The target is a TlpA family protein disulfide reductase from Aquimarina: MKIKFLPYVLFLVTFLSNAQTNNTALKVGDEFPYFELETIDGHTVTSDDIRGKLVFFNLWFIHCKPCIDELPELNTLKDHYEDDVIFISATFENESDVKQFLLHTKFNFEYIATDAGPFLKNQIGNISYPKNFIIDYDGTIKAIKGGLPVKTVTTLDNKIVKKKSDYTYFARYLDDLINY

The starting design is a 63-residue minibinder: QAFYIVVLVNGKVYYSIYVDDPDDPEEIREVIEELKKEYEKTDNPDVKAALLAYIQELEQLLQ

The binder's first strand lies across a site made mostly of target loops. Its Tyr4 rests against the target's Phe61, Cys64 and Pro66 and forms a backbone hydrogen bond with Tyr129, while its Val6 meets the target's aromatic Phe61, Phe92 and Tyr129. The binder's second strand also touches Phe92 and Pro66, and its second helix reaches target residues Lys121, Asn126 and Ile127.

All structures and outcomes here are computed rather than measured, with each effect judged by comparing predicted interfaces. Every step starts from the best design so far, called the reference.

The first step, A2E, brings a large predicted loss. Like alanine, the glutamate touches the target's Pro66, but it also puts a negative charge near the target's Asp69, and binder Tyr18 loses its contact with Pro66. Repulsion between the acidic side chains is a likely cause.

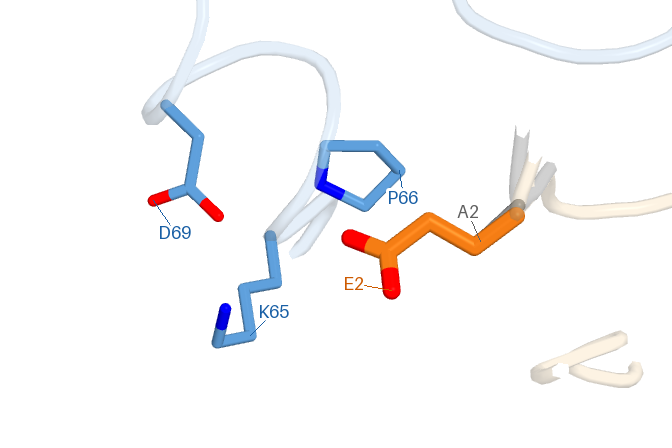
A2E beside the target's Lys65, Pro66 and Asp69, with the old side chain gray, the new one orange and target residues blue. Each close-up shows one of several predicted models, with close polar atoms joined by dashes; the discussion ignores those that don't recur across predictions.

Step two combines A2G, V6P and Y54H, and ranks far lower. The calculation cannot place this binder reliably, so there are no new contacts to compare. Proline is a suspect because it lacks the backbone NH that strands use for pairing, though the three effects cannot be separated here.

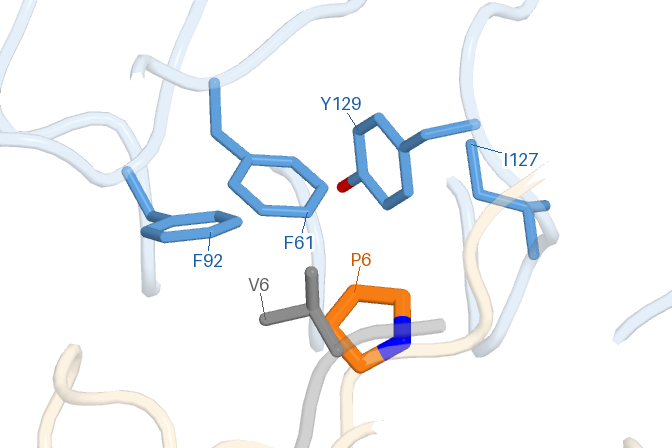
V6P with the target's Phe61, Phe92, Ile127 and Tyr129.

Next comes V13W, which is expected to help. This position on the binder's second strand touches the target's Phe92 both before and after, but tryptophan's broad ring system probably covers the phenyl ring better than valine can. The variant becomes the reference.

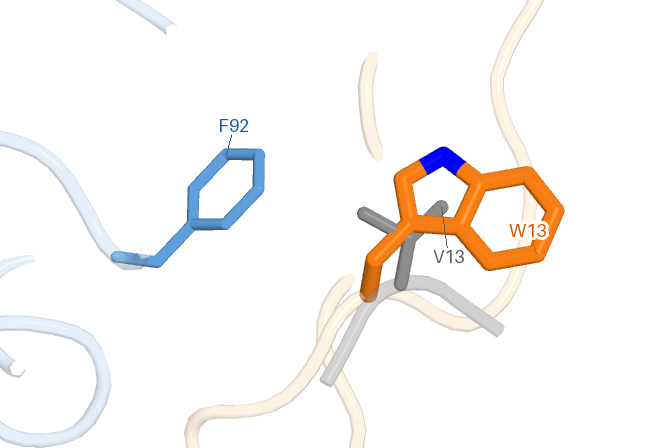
V13W next to the target's Phe92.

Y54H alone leaves the ranking about the same. On the binder's second helix, histidine still lies against the target's Asn126 and Ile127, although tyrosine's hydrogen bond to the Ile127 backbone is gone. That bond seems to contribute little. The reference keeps Tyr54.

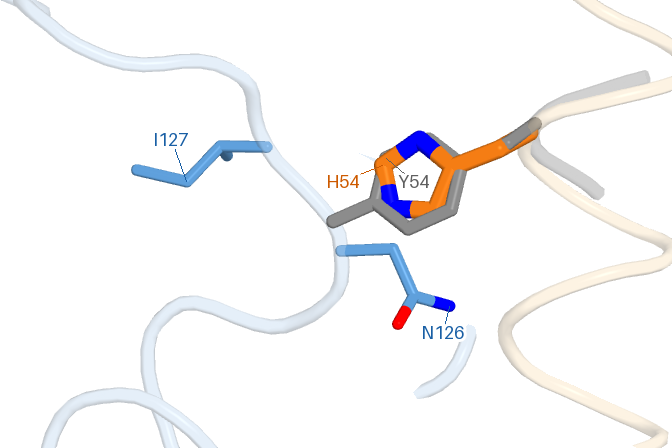
Y54H alongside the target's Asn126 and Ile127.

With F3Y, Y4I and W13M together, the design is predicted to bind worse. Tyr3 still meets the target's Ser128, Ile4 keeps tyrosine's partners and backbone bond, and Met13 touches the target's Phe61 as well as Phe92. The contacts alone do not explain the loss, although giving up large rings at positions 4 and 13 may loosen the fit.

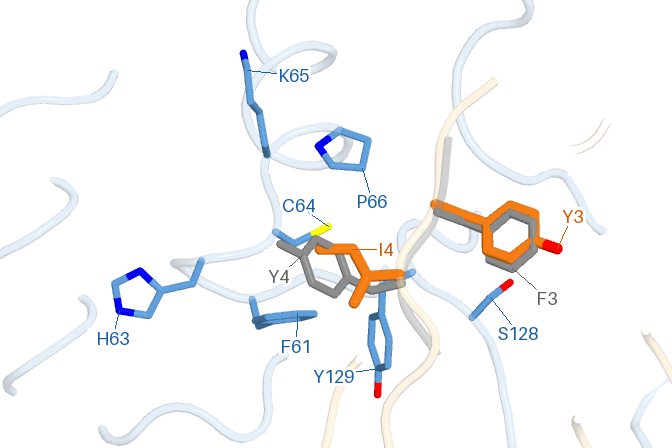
Y4I and F3Y among target residues including Phe61, Cys64, Pro66 and Ser128.

Step six, L8I with N10S and Y54H, is strongly disfavored by the calculation. Ile8 keeps leucine's contacts with the target's Phe92 and Leu120 and adds Gly117, while position 10 has no lasting contact either way. His54 again lacks the hydrogen bond, and binder Ala2 loses touch with the target's Pro66. Since Y54H alone made little difference, suspicion falls on L8I, N10S or the combination.

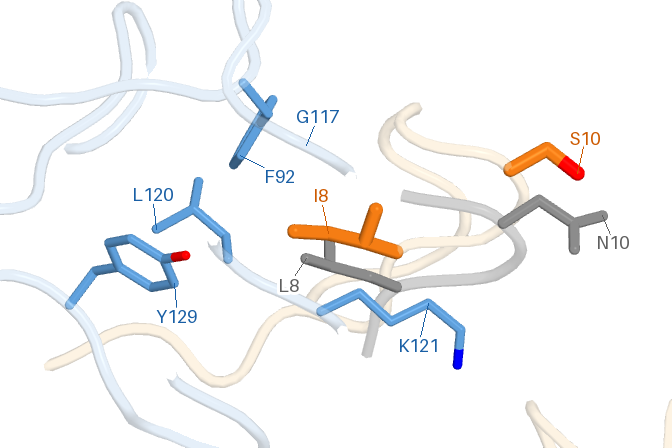
L8I and N10S, shown with target residues including Phe92, Gly117 and Leu120.

G11L is expected to hurt badly. The glycine, in a binder loop, only grazes the target's Phe92, Gly117 and Pro118, and with leucine no dependable binding arrangement emerges. The loop may need backbone angles that glycine adopts easily, or there may be no room for a side chain.

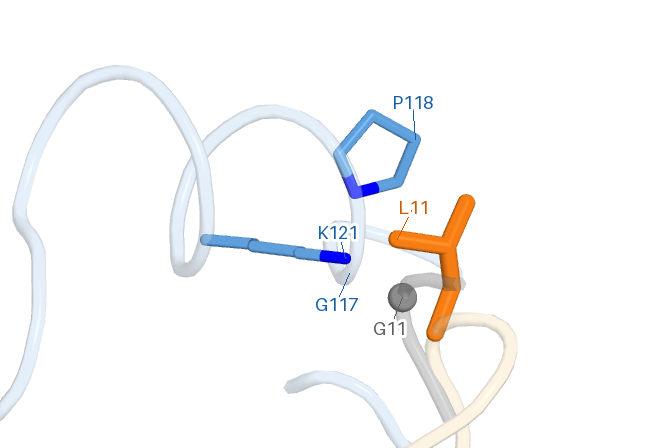
G11L near the target's Gly117, Pro118 and Lys121.

The substitution F3M makes essentially no predicted difference. Methionine leans on the target's Ser128 just as phenylalanine does, which suggests that this first-strand contact does not require an aromatic ring. Phe3 stays in the reference.

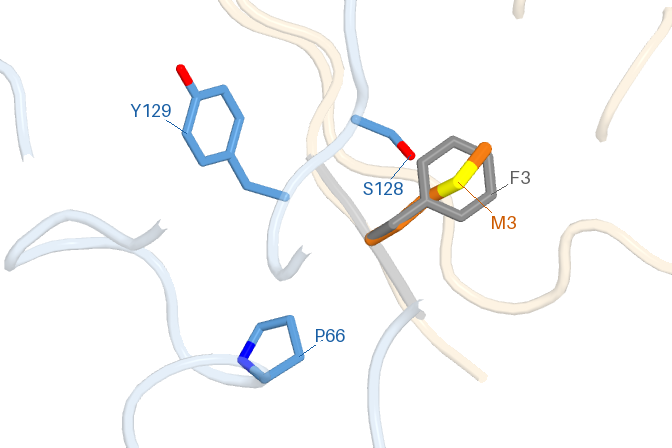
F3M with the target's Pro66, Ser128 and Tyr129.

Step nine introduces I5F, D46E and A49E, for a predicted gain. Binder positions 5 and 49 previously had no persistent partner. Now Phe5 rests on the target's Ser128, and Glu49, on the second helix, hydrogen-bonds to the target's Asn22. In the reference, Asp46 only brushes the target's Lys121, whereas the longer Glu46 lies against it and forms a salt bridge. Any of these could contribute, and all three are carried into the new reference.

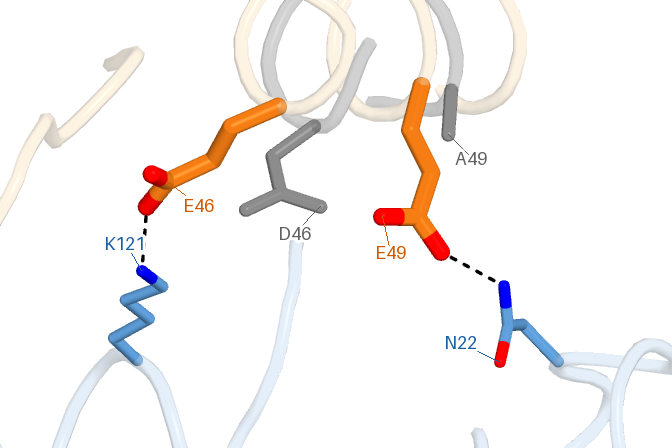
D46E and A49E with the target's Lys121 and Asn22.

On its own, V6P ranks far lower. Valine sits among the target's Phe61, Phe92 and Tyr129, while the proline variant cannot be positioned with confidence. Proline probably disturbs both this hydrophobic packing and the strand that presents binder Tyr4 to the target's backbone.

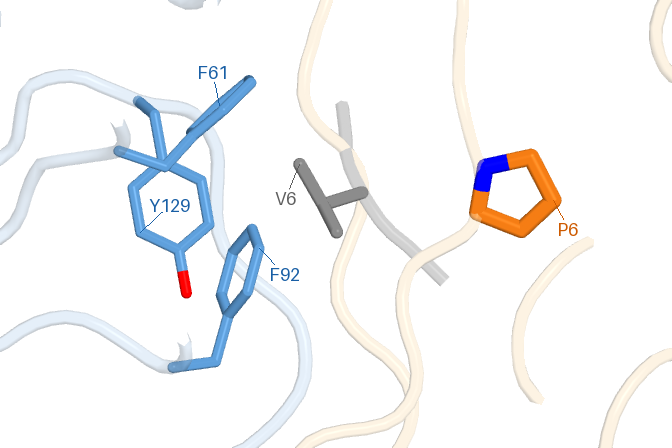
V6P laid onto the earlier design's pose, beside the target's Phe61, Phe92 and Tyr129.

Combining V6P with N10D and Y54H gives a large predicted loss. The binder shifts, leaving Pro6 without valine's aromatic partners, and position 10 still has no regular contact. His54 retains only a contact with the target's Ile127. A new hydrogen bond from binder Glu57 to the target's Ser128 does not make up the difference, and the proline alone could account for the result.

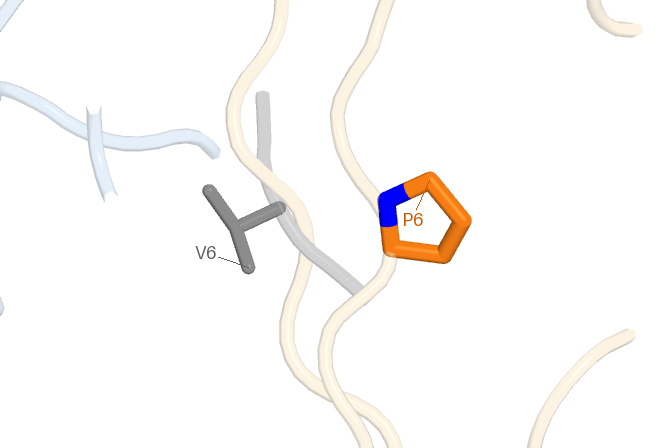
V6P with the old binder laid onto the new pose, where no target residue is close enough to be drawn.

In step twelve, A2G, V6P and I17T are predicted to make binding much worse. The binder again moves. Gly2 only skims the target's Pro66, Pro6 keeps the target's Phe92 and Tyr129 but loses Phe61, and position 17 remains without a stable partner. Binder Leu8 trades Phe92 for the target's Lys121, and Trp13 picks up the target's Gly117 and Leu120. These new contacts probably reflect displacement more than a better fit.

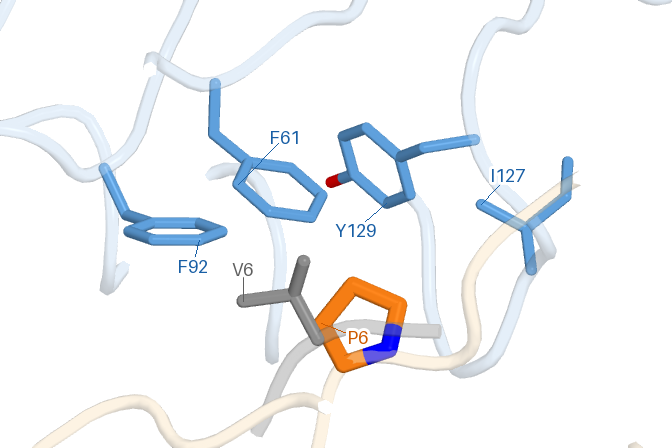
V6P amid the target's Phe61, Phe92, Ile127 and Tyr129.

The trio F3M, V6P and K41N is heavily disfavored, and no convincing complex is predicted. F3M was tolerated earlier, and Lys41, on the binder's first helix, has no sustained contact with the target. V6P is again the simplest explanation.

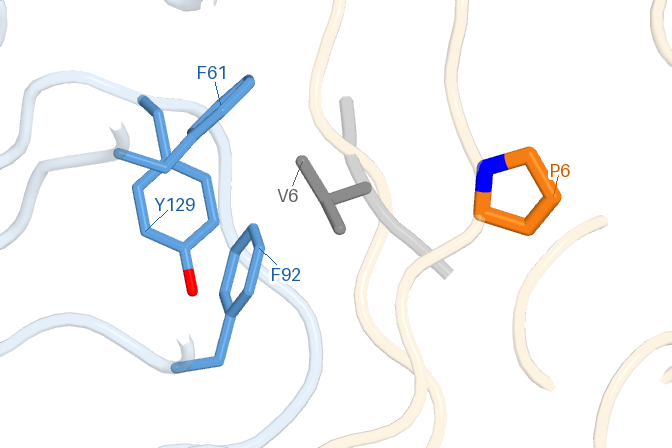
V6P overlaid on the earlier design's pose, with the target's Phe61, Phe92 and Tyr129.

W13P ranks far below the reference. Proline still touches the target's Phe92, but binder Tyr18 loses the target's Pro66, while binder Leu8 gains the target's Leu120 and Lys121. Proline offers much less surface than tryptophan and may also distort the second strand.

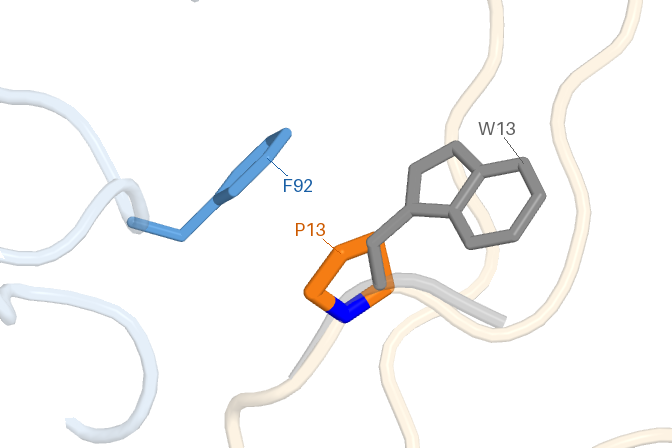
W13P next to the target's Phe92.

Making F3Y, Y4M and F5R together is expected to hurt greatly. In the reference, both phenylalanines touch the target's Ser128, and Tyr4 hydrogen-bonds to the backbones of the target's His63 and Tyr129. The variant has no trustworthy placement. Removing two rings and adding a charge may undermine this strand's packing, but no single substitution can be blamed.

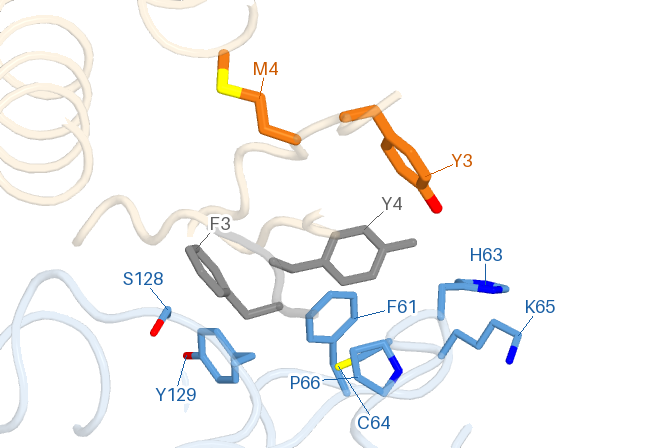
Y4M and F3Y laid onto the earlier design's pose, near target residues including Phe61, His63, Pro66 and Ser128.

The best design overall carries I5F, V13W, D46E and A49E, and ranks higher than the start with a confidently predicted interface: QAFYFVVLVNGKWYYSIYVDDPDDPEEIREVIEELKKEYEKTDNPEVKEALLAYIQELEQLLQ

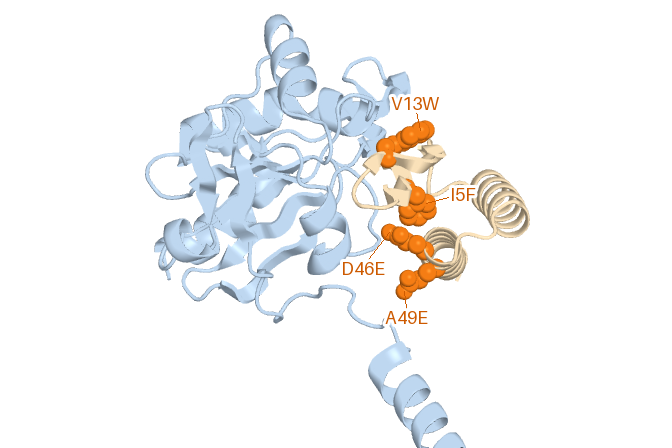
The final complex, with the target pale blue, the binder pale orange and the changed side chains as orange spheres.

For this target, the predictions favor an intact, largely hydrophobic first strand, with binder Tyr4 bonded to the backbone of the target's Tyr129, Val6 among the aromatic rings and Leu8 against the target's Phe92. Tryptophan at binder position 13, also against Phe92, is the one substitution favored in isolation. Phe5, Glu46 and Glu49 are favored as a group, reaching the target's Ser128, Lys121 and Asn22 respectively. There is some freedom at binder position 3, which accepts methionine, and at 54, which accepts histidine.

The calculations argue against proline at strand positions 6 and 13, leucine in place of the loop's Gly11, and a negative charge at position 2 near the target's Asp69. More tentatively, since they were only replaced in combinations, the binder's rings at positions 4 and 5 look worth keeping.